# Nanobody mutants against an ABM domain-containing protein

The target is an ABM domain-containing protein from Actinomycetota: MTVVKINAITVPAGQGPELEARFAARFAQGCMGDVDGFLGYELLRPVAGDTRYFVYTRWESDAAFQAWRTDGREAAHCDSSSPQVGTGADLLEFEAIDLAASPAAAAEG

The starting nanobody, numbered sequentially rather than by an antibody scheme: QVQLVESGGGLVQAGGSLRLSCAASGSILSSYQTGWYRQAPGKQRELVAAIALLGSIYYADSVKGRFTLSRDNAKNTVYLQMNSLKPEDTAVYYCNVRISKSYWGQGTQVTVSS

Modelled complex:
């Protein structure tokens, strides 16, 4: 079962463009390209409902995410000296429900 | 295992256009980065354009407004329309697809003459 991990980042007024530029640079460098079990990410700019930026990430499993948090994070970064933008982060964690799975009358495939 | 086949490169005059195609042997809907890198002689490979996980598209500053990336999910093909080409765009262009691992094509040469 794939999982979604969202890093919700509080960004001070006026610092949004700097955050966006840093993520664009990391994306262009392919820094997460070989992380085991990593299925991708996207940076979401707030429009309405919440004021935080969301780093939306998808993983093959929670175990893959936890392994990355523990041991792989430094290996995945192109430049570990990258300064932080934002003043706080909350991790939101989700399981992705397979909506294409068989109805209740059959075992989930 | 995803196999990628690039096509559409060649020799073109400055100001001209080319359309690169990259056909994948399987679905690329699960890719979190699908697009094109290029490498000029003596330079590091650089990302030109890519579609991110949720569909936003990145373009390198040097190509914004001139290049357009698109994807045909039914054909498992990604396209790079290159307009207003400059000699500085001369490079080998590589298709790249990132799923759980990164997959690369063999490259297609683009040469832009003055």
């Amino acid at each position: 079962m794939t999982v979604v991990k969202i890093n919700a980042i509080t960004v001070p007024a006026g610092q949004g463009p700097e955050l966006e530029a840093r993520f664009a640079a990391r994306f262009a460098q392919g820094c997460m390209g070989d992380v085991d079990g990593f299925l991708g990410y996207e940076l979401l700019r707030p429009v309405a409902g919440d004021t935080r930026y969301f780093v939306y990430t998808r993983w093959e499993s929670d175990a893959a995410f936890q392994a990355w948090r523990t041991d792989g994070r430094e290996a995945a970064h192109c430049d570990s000296s990258s300064p932080q933008v934002g003043t706080g982060a909350d991790l939101l964690e989700f399981e992705a429900i397979d909506l294409a799975a068989s109805p209740a009358a059959a075992a989930e495939g | 295992q995803v196999q990628l086949v690039e096509s559409g490169g060649g020799l073109v005059q400055a100001g001209g256009s080319l359309r690169l195609s990259c056909a994948a042997s399987g679905s690329i809907l699960s890719s979190y980065q699908t697009g094109w890198y290029r490498q000029a002689p003596g330079k590091q490979r650089e990302l030109v354009a890519a579609i991110a996980l949720l569909g936003s598209i990145y373009y390198a500053d040097s190509v914004k407004g001139r290049f357009t990336l698109s994807r045909d999910n039914a054909k498992n093909t990604v396209y790079l329309q290159m307009n207003s080409l400059k000699p500085e765009d001369t490079a080998v262009y590589y298709c790249n697809v990132r799923i759980s691992k990164s997959y690369w094509g063999q490259g297609t040469q683009v040469t832009v003459s003055s």

Every structure and effect on binding described here is a computational prediction, not a measurement.

## 1. Tyr58Leu

Tyr58Leu, in the binder's CDR2, is predicted to weaken binding relative to the starting design, which remains the template. Tyr58 lies against the target's helical Ala24, Phe27 and Ala28, whereas the mutant has no reliable pose. This patch may need a broad aromatic face that leucine lacks.

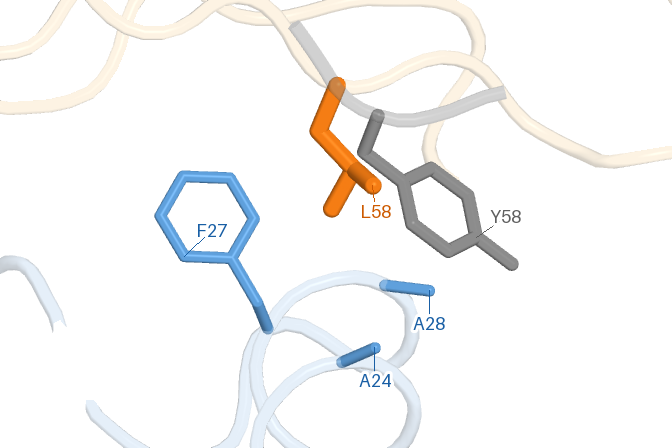
Tyr58Leu beside Ala24, Phe27 and Ala28, with the old side chain gray, the new one orange and target residues blue. Here and below, any dashes link polar atoms that lie close in one sampled model; the text follows the consensus of the predictions, so the two can differ.

## 2. Lys101His

The CDR3 swap Lys101His leaves computed binding essentially unchanged and is not kept. Lys101 only grazes the target's Gly33, and histidine makes no lasting contact, so the position seems to contribute little in this pose.

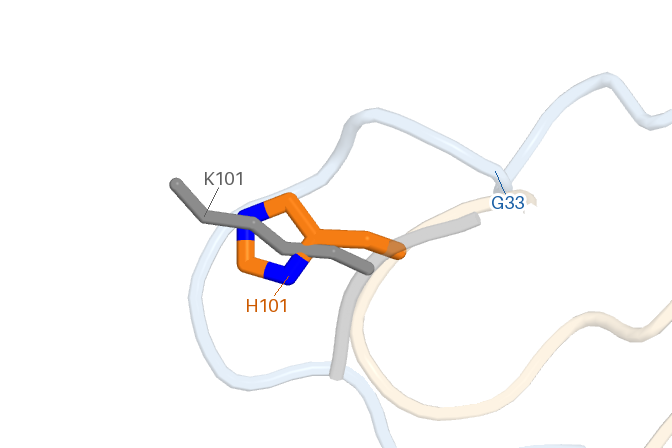
Lys101His near the target's Gly33.

## 3. Ala52Gly

Computed binding goes down with Ala52Gly in CDR2. The alanine methyl rests on the target's Phe27, and the mutant cannot be placed with confidence. Glycine probably gives up a useful hydrophobic contact and may also loosen the loop.

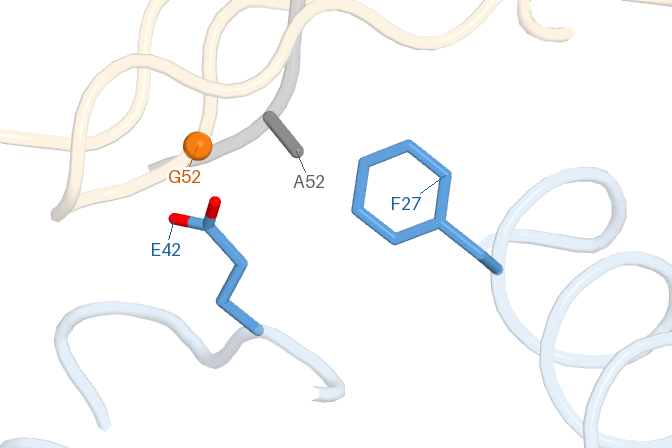
Ala52Gly with the target's Phe27 and Glu42.

## 4. Ala52Tyr

Ala52Tyr ranks worse than the template. No dependable pose emerges to replace the alanine's contact with the target's Phe27. The space may be too tight for a long, rigid aromatic side chain.

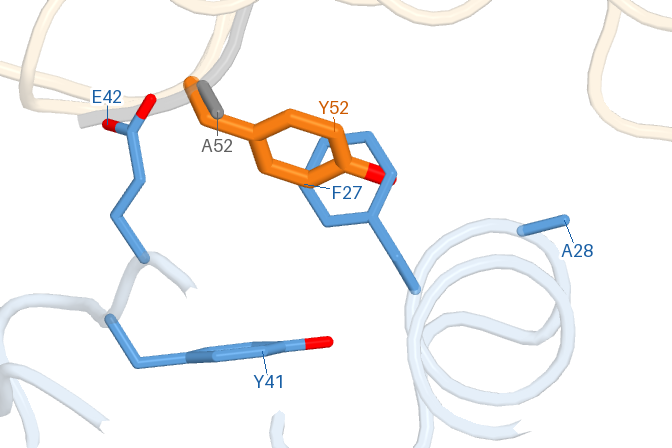
Ala52Tyr laid onto the template's pose, with the target's Phe27, Ala28, Tyr41 and Glu42.

## 5. Gln33Asn/Ala52Gly/Ser56Asn

Gln33Asn/Ala52Gly/Ser56Asn is predicted to diminish binding. In the template, CDR1's Gln33 touches the target's Phe27 and hydrogen-bonds to its backbone, while CDR2's Ser56 hydrogen-bonds to the target's Glu42. The mutant's pose is uncertain. Ala52Gly is unfavorable alone, so the effect of either asparagine is unknown.

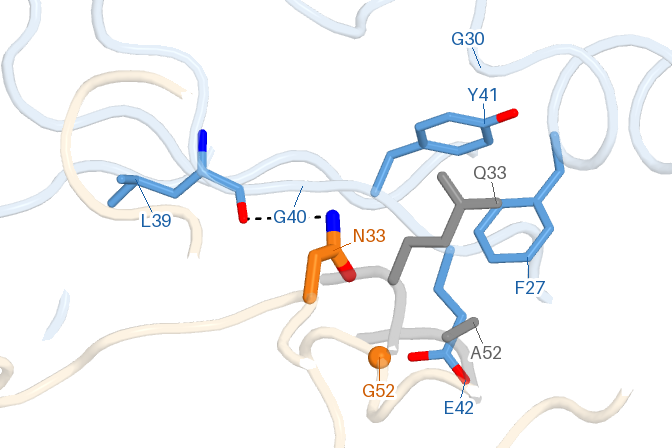
Gln33Asn and Ala52Gly near the target's Phe27, Gly30 and Leu39 to Glu42.

## 6. Leu54Arg

With Leu54Arg in CDR2, the nanobody is predicted to bind worse. Leu54 sits against the target's strand residues Glu42 and Tyr56, with a backbone hydrogen bond to Glu42. Although arginine could in principle pair with that glutamate, no reliable pose results, suggesting that the site prefers nonpolar packing.

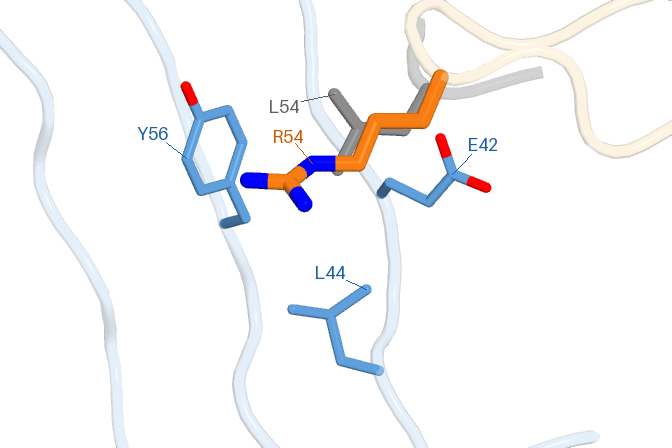
Leu54Arg laid onto the template's pose, with the target's Glu42, Leu44 and Tyr56.

## 7. Ile99Gly

Ile99Gly, in CDR3, is predicted to strengthen binding greatly, and this mutant becomes the template. Ile99 only brushes the target's Phe38 and Leu39, and glycine's contacts with these and Gly37 are just as faint. The gains lie elsewhere: the binder's Gln33 now forms a backbone-to-backbone hydrogen bond with the target's Leu39, packs against Gly40 and hydrogen-bonds to the Tyr41 backbone. Removing the branched side chain plausibly lets the nanobody settle closer to this strand.

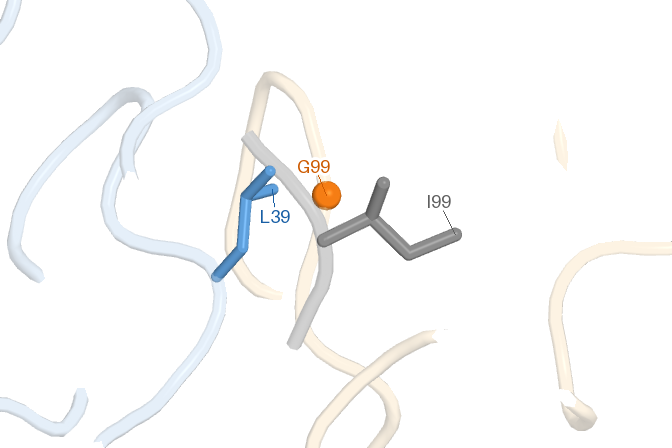
Ile99Gly near the target's Leu39, with the old binder laid onto the new pose.

## 8. Leu54Ile/Gly99Arg/Ser100Phe

Leu54Ile/Gly99Arg/Ser100Phe ranks far worse than the new template. The mutant has no trustworthy pose, putting in doubt both Leu54's packing and the backbone hydrogen bond from the binder's Ser100 to the target's Gly37. Added bulk in CDR3 may crowd the target's loop, but the swaps cannot be separated.

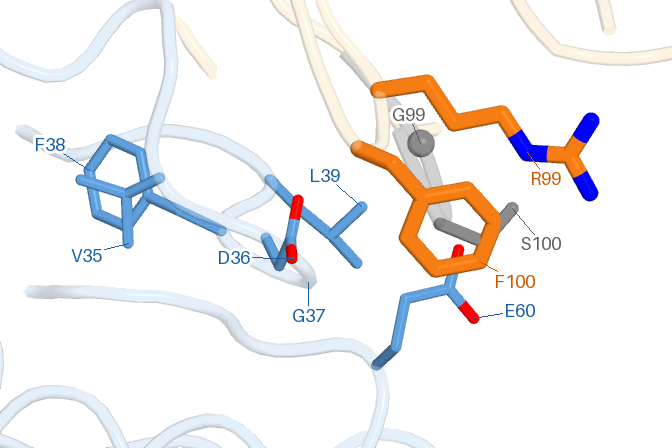
Gly99Arg and Ser100Phe near the target's Val35 to Leu39 and Glu60.

## 9. Ala52Gly/Arg98Gln/Ser102Gly

Computed binding falls for Ala52Gly/Arg98Gln/Ser102Gly. In the template's CDR3, Arg98 hydrogen-bonds to the backbone of the target's Met32 and Gly33, and Ser102 to that of Gly33. Gln98 only packs against the target's Phe38 and Leu39, and Gly102 scarcely reaches the loop. Gly52 loses the target's Phe27, and the binder's Leu53 loses its backbone bond to Tyr41. Any of these losses could contribute.

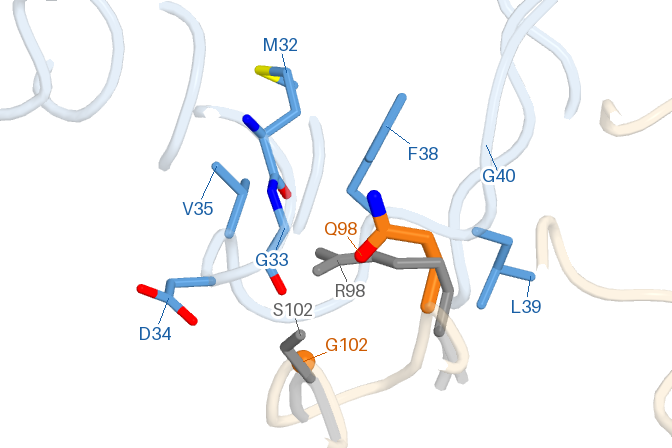
Arg98Gln and Ser102Gly near the target's Met32 to Val35 and Phe38 to Gly40.

## 10. Gly99Asn

Gly99Asn is predicted to weaken binding. Asparagine makes only glancing contact with the target's Leu39, and the binder's Gln33 loses the very contacts with Leu39, Gly40 and Tyr41 that Ile99Gly brought. This supports the inference that even a modest side chain here hinders close approach.

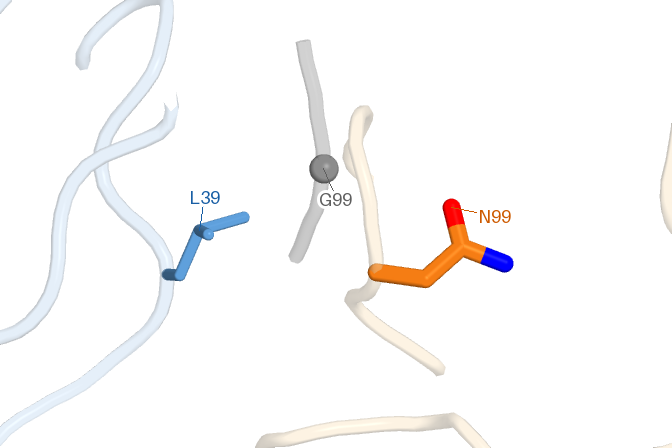
Gly99Asn beside the target's Leu39.

## 11. Leu53Asp

Computed binding goes down sharply with Leu53Asp in CDR2. Leu53 nestles among the target's Gly40, Tyr41, Tyr56, Thr57 and Arg58, with a backbone hydrogen bond to Tyr41. The mutant finds no convincing pose despite the nearby arginine, probably because burying a carboxylate costs more than charge pairing could repay.

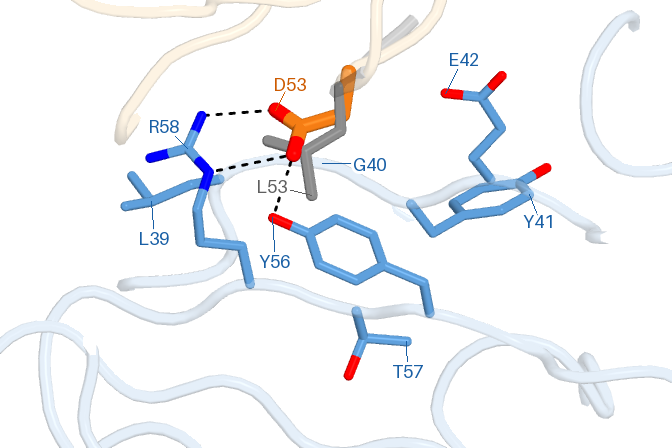
Leu53Asp with the target's Leu39 to Glu42 and Tyr56 to Arg58.

## 12. Tyr58Trp/Gly99Phe/Lys101Tyr

The mutant Tyr58Trp/Gly99Phe/Lys101Tyr is predicted to bind worse. Trp58 covers the target's Phe27 and Ala28 as tyrosine does, Phe99 just grazes Leu39, and Tyr101, like lysine, hardly meets Asp36. These contacts do not explain the decline, though losing Gly99 is a plausible cause.

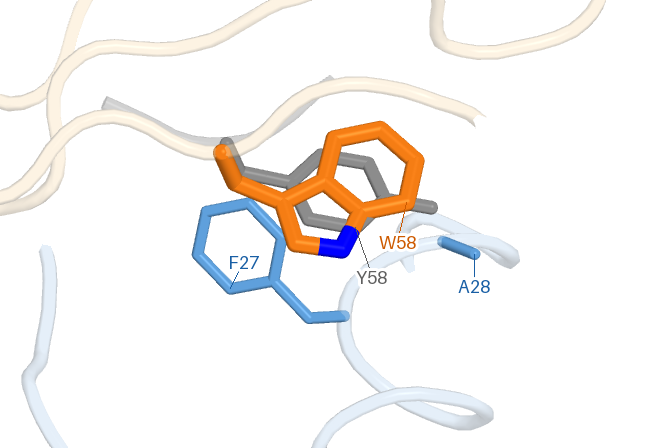
Tyr58Trp against the target's Phe27 and Ala28.

## 13. Leu54Met

Leu54Met ranks worse than the template. Methionine keeps leucine's contacts with the target's Glu42 and Tyr56, but the binder's neighboring Leu53 loses its backbone bond to Tyr41 and its packing against Thr57. The more flexible side chain may seat CDR2 less firmly.

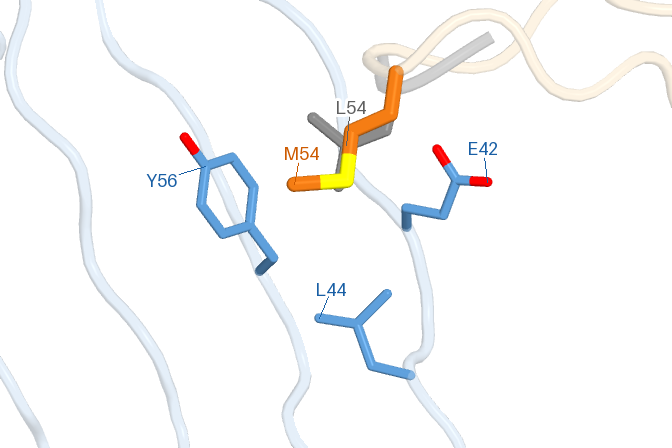
Leu54Met with the target's Glu42, Leu44 and Tyr56.

## 14. Ala52Leu/Leu53Tyr/Gly99Tyr

Ala52Leu/Leu53Tyr/Gly99Tyr is predicted to diminish binding severely. The template's contacts from Ala52 to the target's Phe27 and from Leu53 to its strands give way to an uncertain pose. Tyrosine could overfill the snug site at 53 or obstruct approach at 99, but no swap is isolated.

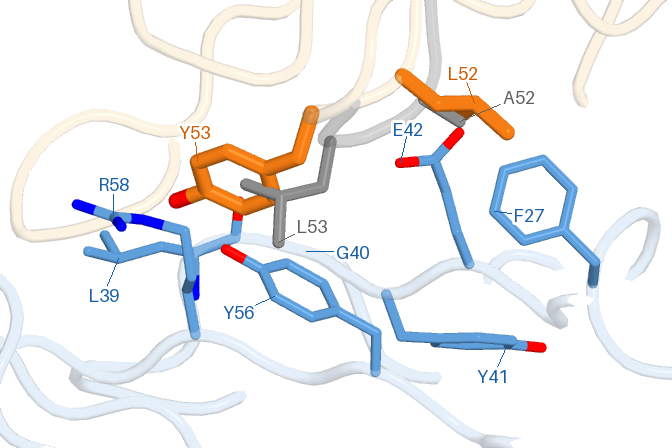
Ala52Leu and Leu53Tyr near the target's Phe27, Leu39 to Glu42, Tyr56 and Arg58.

## 15. Gln33Pro

Gln33Pro ranks far worse. Gln33 bridges the target's helical Phe27 and the strand from Leu39 to Tyr41, and the mutant cannot be placed reliably. Proline has neither a backbone NH nor a side-chain amide, so it probably cannot reproduce the hydrogen bonds to that strand.

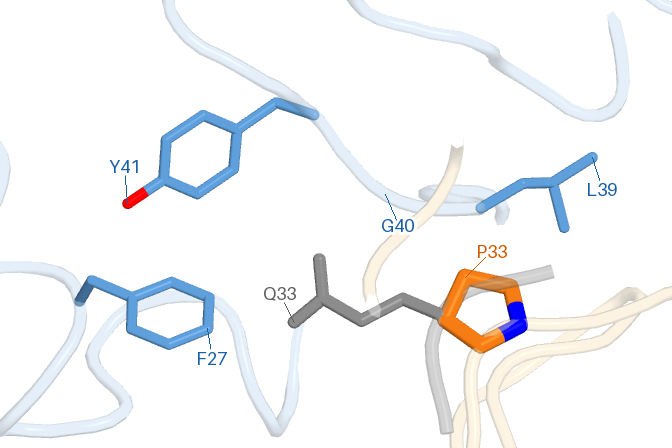
Gln33Pro with the target's Phe27, Leu39, Gly40 and Tyr41.

## 16. Leu54Tyr

For Leu54Tyr, computed binding drops steeply. Leucine's fit against the target's Glu42 and Tyr56 is replaced by no dependable pose. The hydroxyl may be poorly accommodated, or the ring may not fit with the template's other CDR2 residues.

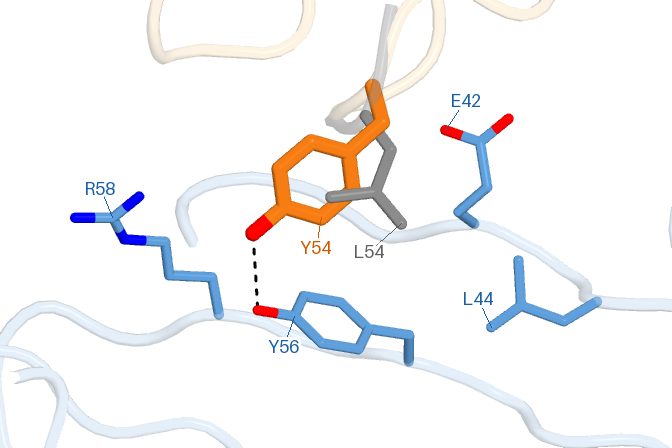
Leu54Tyr with the target's Glu42, Leu44, Tyr56 and Arg58.

## 17. Ala52Leu/Leu54Phe/Tyr58Phe

Ala52Leu/Leu54Phe/Tyr58Phe is predicted to boost binding greatly and becomes the template. Leu52 keeps the target's Phe27 and reaches Glu42. Phe54 retains leucine's contacts and adds the target's Leu44, while Phe58 covers Ala24 as well as Phe27 and Ala28.

Elsewhere, the binder's Leu53 gains a backbone hydrogen bond to Glu42, its framework Tyr37 meets Gly33, and its Arg45 forms a salt bridge with Asp34. Packing from the binder's Ala50 to Phe27 and from Leu53 to Thr57 is lost. Fuller hydrophobic coverage probably helps, though no swap can take sole credit. The contrast with Leu54Tyr could reflect the absent hydroxyl or the accompanying swaps.

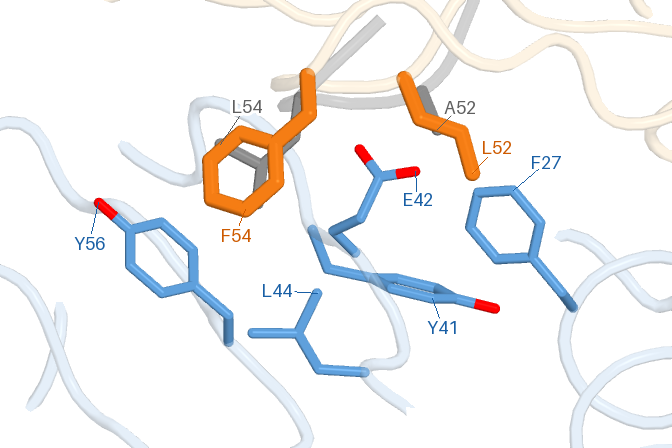
Ala52Leu and Leu54Phe with the target's Phe27, Tyr41, Glu42, Leu44 and Tyr56.

## What the predictions favor

The best design, Ala52Leu/Leu54Phe/Tyr58Phe/Ile99Gly, ranks far above the start and has a confidently modelled interface: QVQLVESGGGLVQAGGSLRLSCAASGSILSSYQTGWYRQAPGKQRELVAAILLFGSIFYADSVKGRFTLSRDNAKNTVYLQMNSLKPEDTAVYYCNVRGSKSYWGQGTQVTVSS

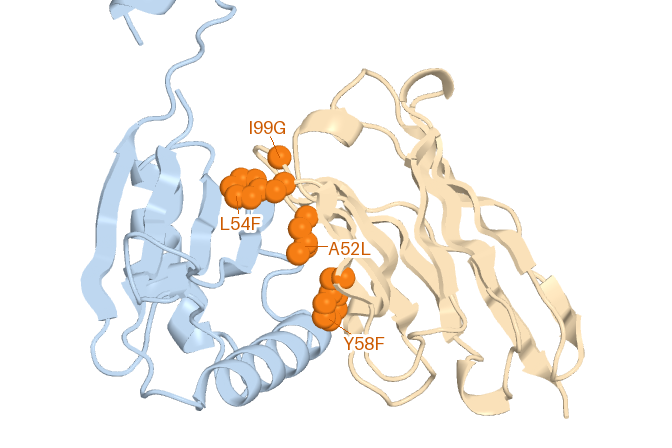
The final complex, with the target pale blue, the binder pale orange and side chains that differ from the start as orange spheres.

On the target's helix around Phe27, the predictions favor nonpolar cover from the binder's Leu47, Leu52 and an aromatic residue at 58. On the strands, they favor leucine at binder position 53 and, in the combination tested, phenylalanine at 54. The binder's Gln33 and Ser56 supply hydrogen bonds to the strand backbone and Glu42, respectively.

The target's loop from Met32 to Phe38 takes polar partners. The binder's Arg98, Gly99, Ser100 and Ser102 hydrogen-bond to its backbone, while Arg45 and Lys101 pair with its Asp34 and Asp36. Glycine at binder position 99 is the clearest single predicted gain, apparently because it leaves room.

The predictions argue against side chains at binder position 99, proline at 33, glycine or tyrosine at 52, aspartate at 53, arginine, methionine or tyrosine at 54, and leucine at 58.